The target is a cupin domain-containing protein from Eubacteriales, and the sequence studied may be one domain of a longer chain. Cupins are known for a compact barrel built from β-strands. The binder is a nanobody of 118 residues. The structures and the effects on binding described here are all computed, so they are likely but have not been tested by experiment.

Target sequence: MIKKQEELKVTVTEKAKGGEGVFVNEHVLVGDEFFGKGRLYAKCKLAPGHSVGNHTHTGEMEVCYFLSGEGTVECDGVETKVKAGDVNLVNPGENHAVINTGNEDLVYMALILYA

Starting binder sequence: QVQLVESGGGLVQPGGSLRLSCAASGFTFSDYQMNWYRQVPGQGLEWVTSILVSGIAVYADSVKGRFTVSRDNPKSTVSLQMNSLKPEDTGVYYCMALRGEGPTEEHWGQGTQVTVSS

This is the structural model for those sequences.
Amino acid sequence: MIKKQEELKVTVTEKAKGGEGVFVNEHVLVGDEFFGKGRLYAKCKLAPGHSVGNHTHTGEMEVCYFLSGEGTVECDGVETKVKAGDVNLVNPGENHAVINTGNEDLVYMALILYA
Amino acid sequence: QVQLVESGGGLVQPGGSLRLSCAASGFTFSDYQMNWYRQVPGQGLEWVTSILVSGIAVYADSVKGRFTVSRDNPKSTVSLQMNSLKPEDTGVYYCMALRGEGPTEEHWGQGTQVTVSS
């Protein structure tokens, strides 16, 4: 089975997790395609100044694998710059925010698996 | 009774323009995100653009800079201005209303045909 990029499900969320602006997800997997093992595998996009607000993952992990642009990941008030090739791994019980602090779209793959 | 009715489709030459309109009734229009999708023959539905309750617009990469979505909450309408049309833009264009809280409700129009051909 091949899924053509233009036919992938897209979701658009304003002020995701209390962040700023708009969070766009292009979903690689949906519904039962996770086999009950996760809930998100998507290409995510944030325009400059947009963000996903700080939130905690409970009973699950998240990987954010950055593909292009530059941004900042915040955890427990500590900000760390990220760029293409970098990974934000969030273990169960940890928190993070993802902020586009650059001048181009921040694009990353997000994967959420259940613990 | 929820209704979404698209209009403004037609035949246009490459490089031309069309303006689509979607008239909504039967719900509180200002509470809904409005969306345009298109179905290209032989393919599934493709997301084109969304306009949020706030009025912020988001576009698929394939239409950025050529298409502009707008909403008129007093008239319960959403519009899609399509400029610099290409044969690849040919398809049936659907308007969709989305409410996010509680059970997610999607309301779809019947579609309007856009054909870009010389």
């Amino acid at each position: 089975m091949i899924k053509k990029q233009e036919e992938l499900k897209v979701t658009v969320t304003e002020k995701a997790k209390g962040g700023e602006g708009v969070f766009v997800n292009e979903h690689v997997l949906v519904g039962d395609e996770f086999f009950g093992k996760g809930r998100l595998y998507a290409k995510c996009k944030l325009a400059p100044g947009h963000s996903v607000g700080n939130h905690t993952h409970t009973g699950e992990m998240e990987v954010c694998y950055f593909l292009s642009g530059e941004g900042t990941v915040e955890c427990d008030g500590v900000e760390t710059k990220v760029k293409a090739g970098d990974v934000n791994l969030v273990n169960p019980g940890e928190n993070h925010a993802v902020i586009n602090t650059g001048n181009e779209d921040l694009v990353y793959m997000a994967l959420i698996l259940y613990a | 009774q929820v209704q979404l009715v698209e209009s403004g489709g037609g035949l246009v030459q490459p490089g031309g323009s069309l303006r689509l309109s979607c008239a909504a009734s039967g719900f509180t229009f200002s509470d809904y995100q409005m969306n345009w999708y298109r179905q290209v023959p032989g393919q599934g539905l493709e997301w084109v653009t969304s306009i949020l309750v706030s009025g912020i617009a988001v576009y698929a990469d394939s239409v950025k800079g050529r298409f502009t979505v707008s909403r008129d909450n007093p008239k319960s309408t959403v519009s899609l201005q399509m400029n610099s049309l290409k044969p690849e833009d040919t398809g049936v264009y659907y308007c969709m209303a989305l409410r996010g809280e509680g059970p997610t409700e999607e309301h779809w129009g019947q579609g309007t045909q856009v054909t870009v051909s010389s």

The site lies mostly on strands of the target, which supply Val10, Val12, Glu14, Val22, Val24 and Lys45. A helix adds Glu6 and Glu7, and loops add Gly21 and Asp105. The surface is therefore a greasy patch of valines edged by acids, with one lysine nearby.

In the starting complex, the binder's framework covers one side of this site. The backbone of Gly44 hydrogen-bonds to the target's Glu7, Glu46 packs against Glu6, and Trp47 packs against Val10. Asp61 forms a salt bridge with the target's Lys45, while the binder's Lys64 sits near that same lysine with a like charge. CDR2 covers the valines: Leu52 rests on Val12, Glu14 and Val22, Ile56 rests on Val22, and Ser54 hydrogen-bonds to Glu14. Each design below is compared with the parent sequence, meaning the best sequence found up to that point.

## Design 1: S54Y and V58I

Both changes are in CDR2 of the starting sequence. Ser54 hydrogen-bonds to the target's Glu14, and Val58 makes only slight contact with Val12, Val22 and Val24. Taken together, S54Y and V58I may well bind the target far less tightly than the parent sequence, which is kept. The model finds no reliable placement for the new pair. Tyrosine is much bulkier than serine and may not fit beside Glu14, but the two effects cannot be separated.

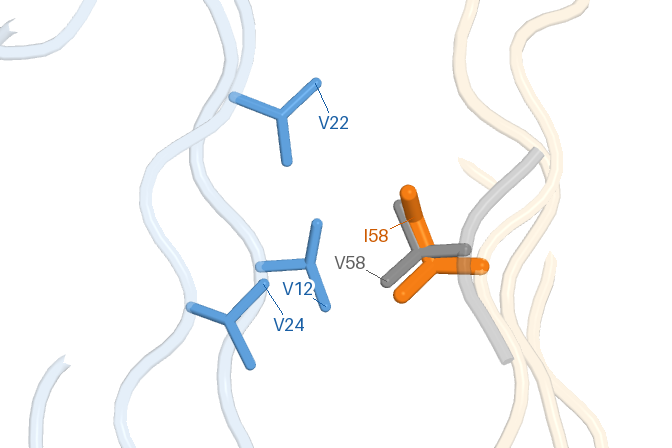
Close-up of V58I, with the old side chain in gray, the new one in orange and the target's Val12, Val22 and Val24 in blue. Here and below, any dashes link polar atoms that lie close in one sampled model; the discussion ignores those that don't recur across predictions.

## Design 2: D31S

Asp31 is in CDR1 and has no lasting contact with the target. D31S is likely, relative to the parent sequence, beneficial for binding the target, and it is carried forward. Ser31 makes no lasting contact either, so the contacts do not explain the gain. The change does remove a negative charge from a binder that faces several acids, which may ease a longer-range repulsion.

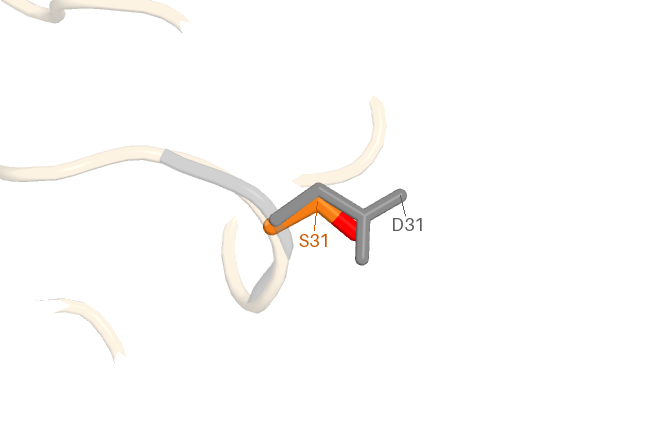
Close-up of D31S, with no target residue near enough to be drawn.

## Design 3: G100L

Gly100 is in CDR3 and does not touch the target steadily. If the parent sequence is edited by G100L, it is predicted to bind the target far less strongly, so the change is dropped. The binder no longer has a dependable modelled position on the target. Nothing in the parent's contacts accounts for so large a loss.

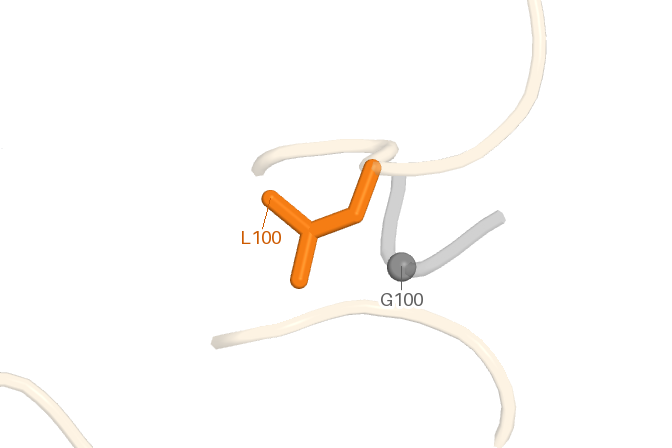
Close-up of G100L laid onto the parent sequence's pose, with no target residue near enough to be drawn.

## Design 4: I56S

Ile56, in CDR2, packs against the target's Val22. I56S is predicted to leave a much weaker binder, and the parent sequence stands. The modelled complex loses its definition, so no new contact can be read with confidence. Serine is smaller and more polar than isoleucine, which probably makes it a poor partner for a valine.

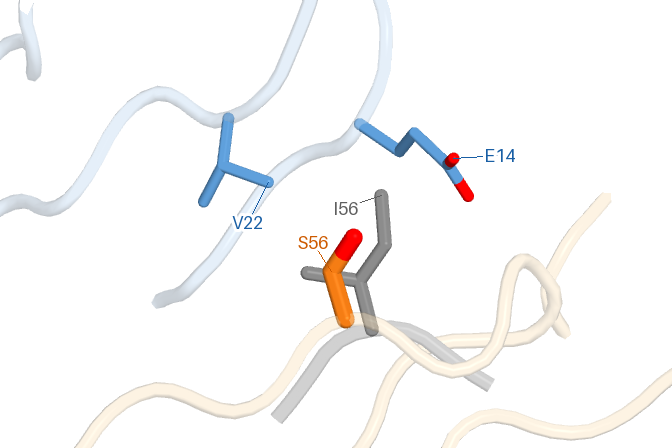
Close-up of I56S beside the target's Glu14 and Val22.

## Design 5: S54H and V58M

These changes return to two CDR2 positions. Ser54 still hydrogen-bonds to the target's Glu14, and Val58 still only grazes Val12, Val22 and Val24. For binding to the target, S54H and V58M together are predicted to be very harmful, and neither is kept. The model cannot place this variant reliably. Histidine, like tyrosine, is considerably larger than serine, so crowding near Glu14 is a possible cause, though V58M may contribute.

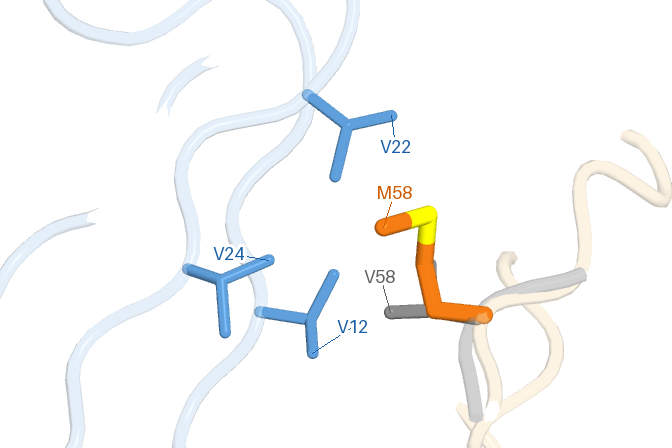
Close-up of V58M beside the target's Val12, Val22 and Val24.

## Design 6: S31D and E101P

S31D restores the original aspartate in CDR1, and E101P places a proline in CDR3. Neither Ser31 nor Glu101 has a steady contact with the target. Taken together, S31D and E101P may well bind the target far less tightly than the parent sequence, which is retained. The predicted binding arrangement becomes uncertain. The returning negative charge may be unwelcome near an acidic site, but proline also restricts the backbone, and the pair does not show which matters more.

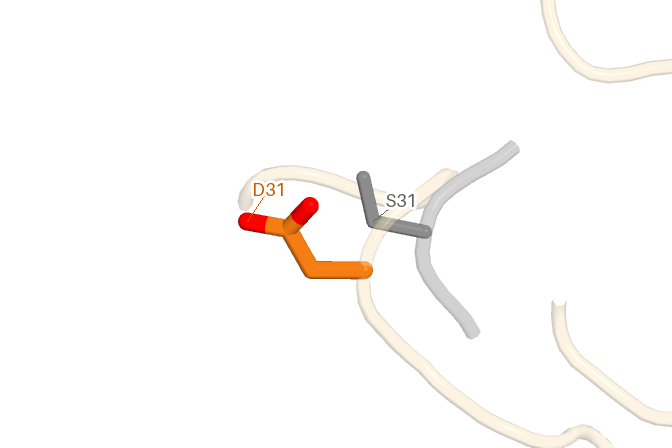
Close-up of S31D, with no target residue near enough to be drawn.

## Design 7: T104D

Thr104 is in CDR3, without a lasting contact to the target. T104D is likely, relative to the parent sequence, highly detrimental to binding the target, and it is not carried forward. No trustworthy pose emerges for the variant. The contacts offer no explanation for the size of the drop.

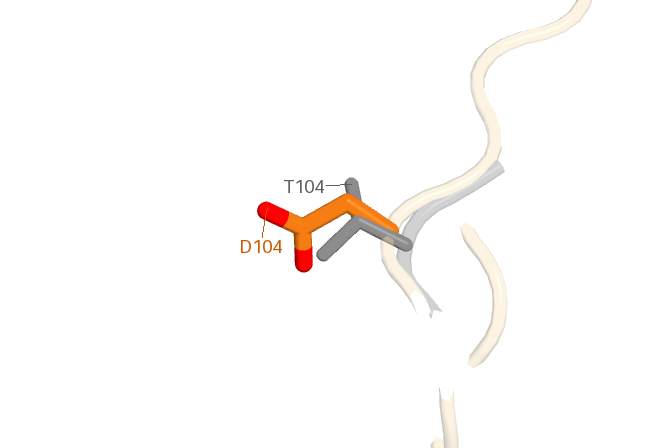
Close-up of T104D laid onto the parent sequence's pose, with no target residue near enough to be drawn.

## Design 8: G100F and E101P

Both changes are in CDR3, at neighbouring residues that do not touch the target steadily. If the parent sequence is edited by G100F and E101P, it is predicted to bind the target far less strongly, so it remains unchanged. Again the model gives no clear placement. A large aromatic ring and a rigid proline arrive together here, and the contacts do not show which is at fault.

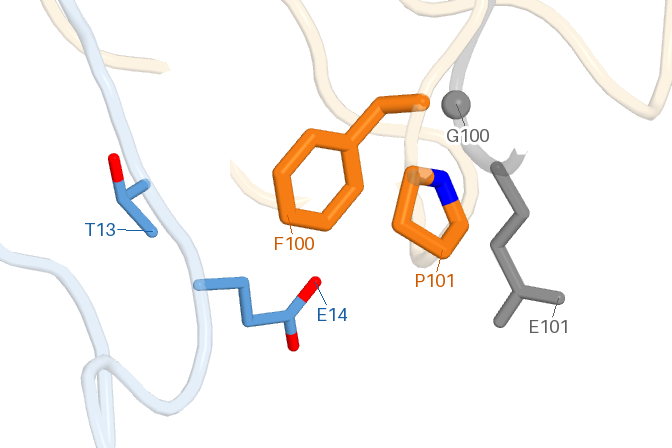
Close-up of G100F and E101P laid onto the parent sequence's pose, beside the target's Thr13 and Glu14.

## Design 9: S50T

Ser50 is in CDR2 and makes only marginal contact with the target's Val12. S50T is predicted to leave a stronger binder, and it joins the parent sequence. Thr50 now packs against Val12, and the side chain of the binder's Gln33 gains a hydrogen bond to the backbone of that same valine. Threonine's extra methyl group probably suits this greasy neighbour.

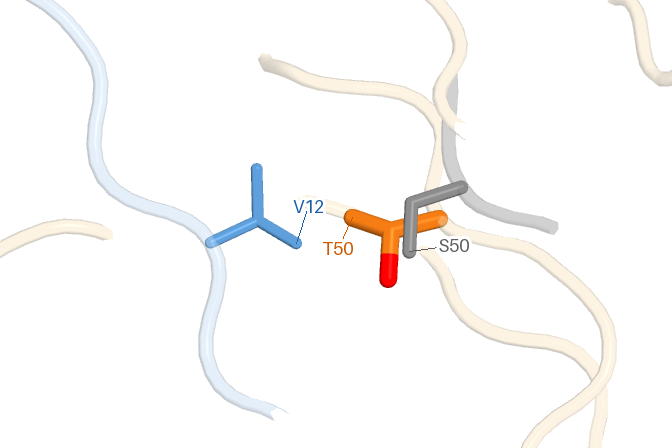
Close-up of S50T beside the target's Val12.

## Design 10: V53P

Val53 lies in CDR2 but has no steady contact with the target. For binding to the target, V53P is predicted to be harmful, and the parent sequence is kept. Pro53 makes no steady contact either, while the binder's Gln43 loses its packing against the target's Glu7. Proline's rigidity may disturb the loop that carries the neighbouring contact residues.

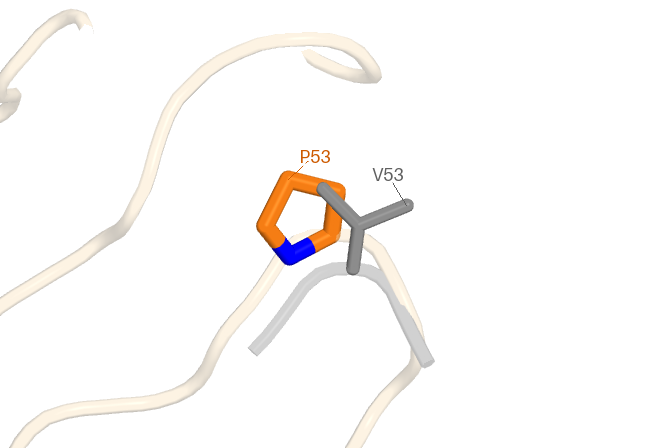
Close-up of V53P, with no target residue near enough to be drawn.

## Design 11: S54Y and I56L

In CDR2 of the parent sequence, Ser54 hydrogen-bonds to the target's Glu14 and Ile56 packs against Val22. Taken together, S54Y and I56L may well bind the target far less tightly than the parent sequence, which does not change. The variant has no well-defined modelled pose. Leucine is as greasy as isoleucine, so the bulk of Tyr54 is the likelier problem, though the pair does not prove it.

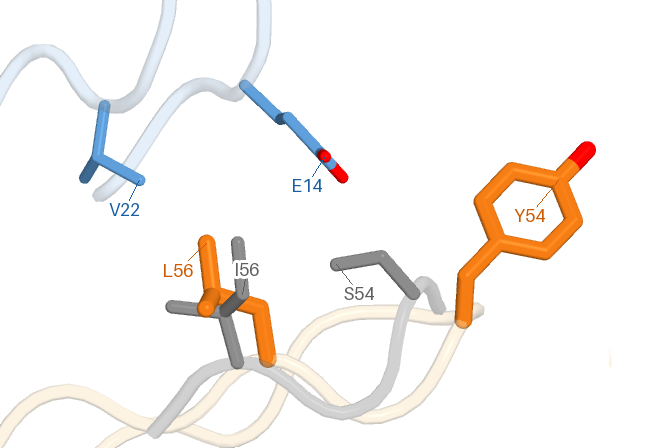
Close-up of S54Y and I56L beside the target's Glu14 and Val22.

## Design 12: Q33Y and I56F

Gln33, in CDR1, hydrogen-bonds through its side chain to the backbone of the target's Val12, and Ile56 packs against Val22. Q33Y and I56F together are likely, relative to the parent sequence, highly detrimental to binding the target, and both are set aside. The model does not settle on a pose. Both new side chains are bulky aromatics, which may be too large for these places, but their effects remain entangled.

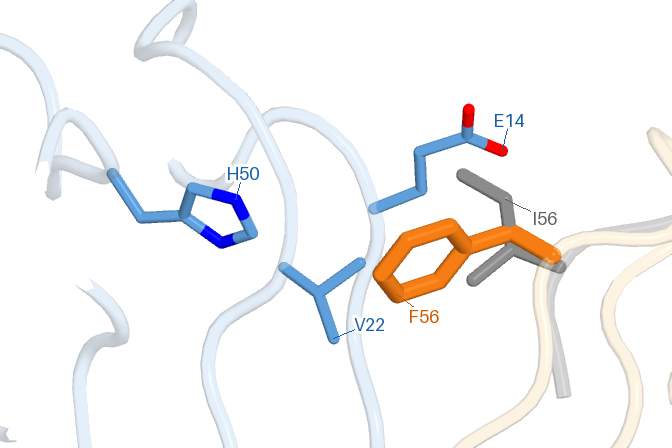
Close-up of I56F beside the target's Glu14, Val22 and His50.

## Design 13: L52R and E106D

Leu52, in CDR2, packs against the target's Val12, Glu14 and Val22. Glu106, in CDR3, has a faint contact with Lys9. If the parent sequence is edited by L52R and E106D, it is predicted to bind the target far less strongly, so it stays in place. No contact of the new residues can be assigned with confidence. A long, charged arginine is probably a poor fit beside two valines, although E106D may also play a part.

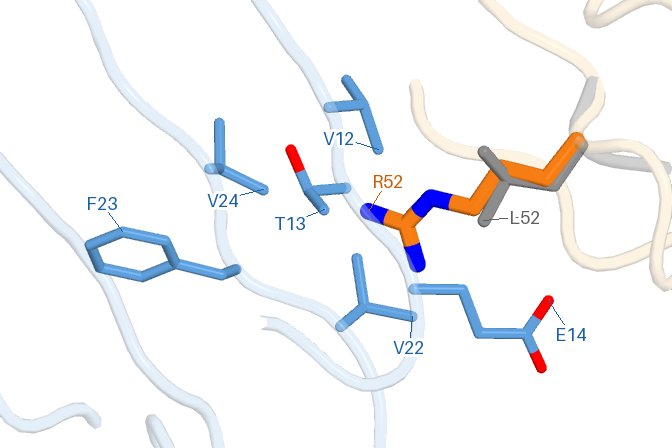
Close-up of L52R laid onto the parent sequence's pose, beside the target's Val12, Thr13, Glu14, Val22, Phe23 and Val24.

## Design 14: I56S

This is the change of design 4, now made in a parent sequence that also carries S50T. Ile56 still packs against the target's Val22. I56S is predicted to leave a weaker binder, and it is again dropped. Ser56 has only a weak contact with Glu14, and the packing of the binder's Gln43 against Glu7 disappears. The loss of a greasy side chain over Val22 is a likely reason.

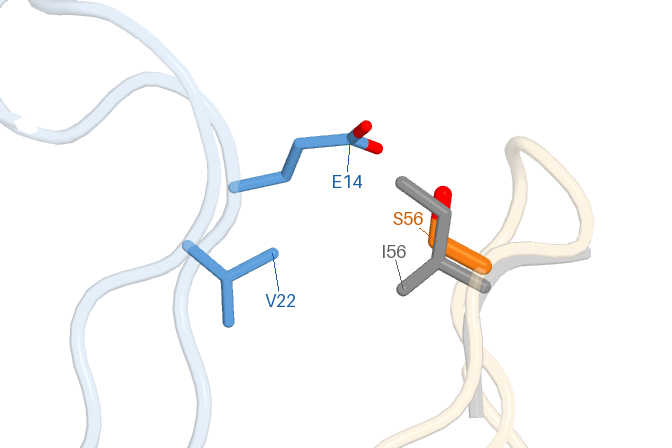
Close-up of I56S in the newer parent sequence, beside the target's Glu14 and Val22.

## Design 15: T104E

Thr104 in CDR3 still has no steady contact with the target. For binding to the target, T104E is predicted to be roughly inconsequential, and the parent sequence is left as it is. Glu104 does not touch the target steadily either, which fits the small effect. It does not explain why the other acid, in T104D, fares so differently in the earlier parent.

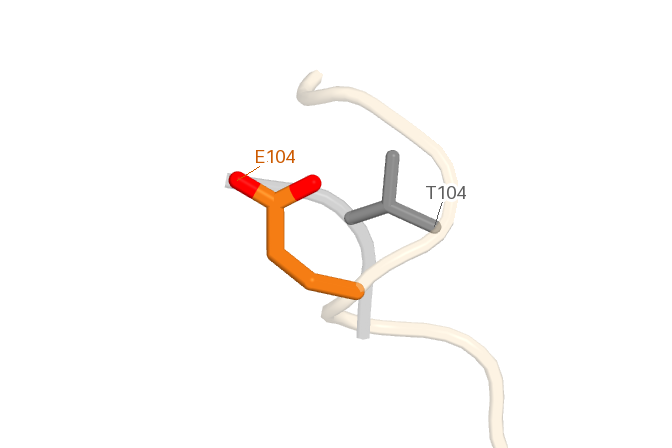
Close-up of T104E, with no target residue near enough to be drawn.

## Design 16: G100L

This repeats the change of design 3 in the newer parent sequence, where Gly100 still lacks a steady contact. Taken alone, the G100L variant may well bind the target about as tightly as the parent sequence, which is not replaced. Leu100 just reaches the target's Val12, while the binder's Gln43 no longer packs against Glu7. A small contact gained and another lost may roughly cancel.

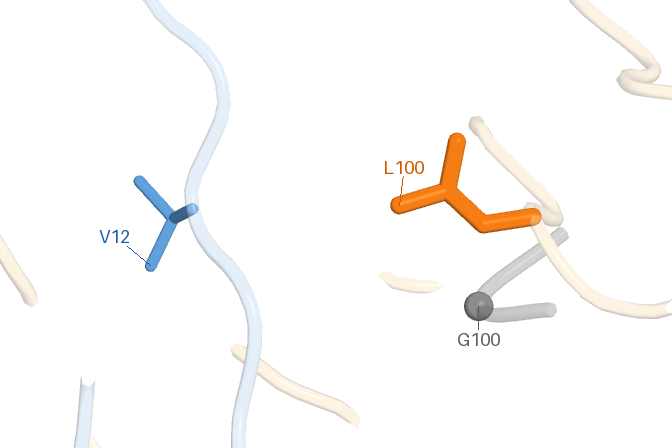
Close-up of G100L in the newer parent sequence, beside the target's Val12.

## Design 17: L52T and E106R

Leu52 packs against the target's Val12, Glu14 and Val22, and Glu106 lightly touches Lys9. L52T and E106R together are likely, relative to the parent sequence, beneficial for binding the target, and both are carried forward. Thr52 hydrogen-bonds to Glu14, and the binder's Val58 now packs against Val24. Arg106 has no steady contact, and Gln43 loses its packing against Glu7. The new polar contact with Glu14 may help, but the gain belongs to the pair.

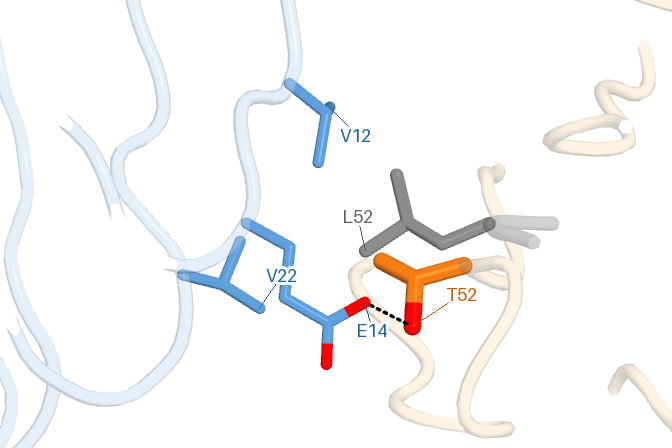
Close-up of L52T beside the target's Val12, Glu14 and Val22.

## The final sequence

Design 17 is the best overall. It carries D31S, S50T, L52T and E106R, and it is predicted to bind far more strongly than the starting sequence.

Final binder sequence: QVQLVESGGGLVQPGGSLRLSCAASGFTFSSYQMNWYRQVPGQGLEWVTTITVSGIAVYADSVKGRFTVSRDNPKSTVSLQMNSLKPEDTGVYYCMALRGEGPTERHWGQGTQVTVSS

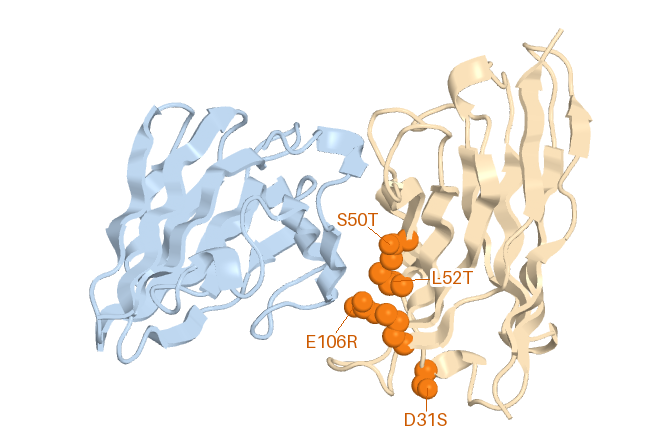
The whole final complex, with the target in pale blue, the binder in pale orange and the side chains that differ from the start as orange spheres.

## What this target wants from a binder

The predictions favor a CDR2 that matches small greasy side chains to the target's valines and small polar ones to its Glu14. At position 56, isoleucine over Val22 is the clearest case, since serine is predicted to be worse in both parents. Leucine and phenylalanine were tried there only alongside other changes, so they remain unsettled. At position 50, threonine is favored over serine for its packing on Val12. Val58 reaches Val12 and Val24 in the final complex.

Near Glu14, small hydrogen-bonding residues look best: Ser54 and, in the final sequence, Thr52. Tyrosine or histidine at 54 and arginine at 52 appear only in failing pairs, so avoiding them is sensible but not proven. Gln33 is worth keeping for its side-chain hydrogen bond to the backbone of Val12.

The framework contributes the backbone of Gly44 at Glu7, Glu46 on Glu6, Trp47 on Val10, and the salt bridge from Asp61 to Lys45. None of these was varied, so their importance is inferred from contacts alone. Lys64, with its like charge near Lys45, is an untested weak point.

Away from direct contact, the predictions favor serine over aspartate at position 31 and disfavor proline at 53. CDR3 calls for caution: G100L and T104D are both predicted to be very harmful in the earlier parent, yet G100L and T104E are nearly neutral in the later one. Proline at 101 appears only in failing pairs, and the benefit of Arg106 cannot be separated from that of Thr52.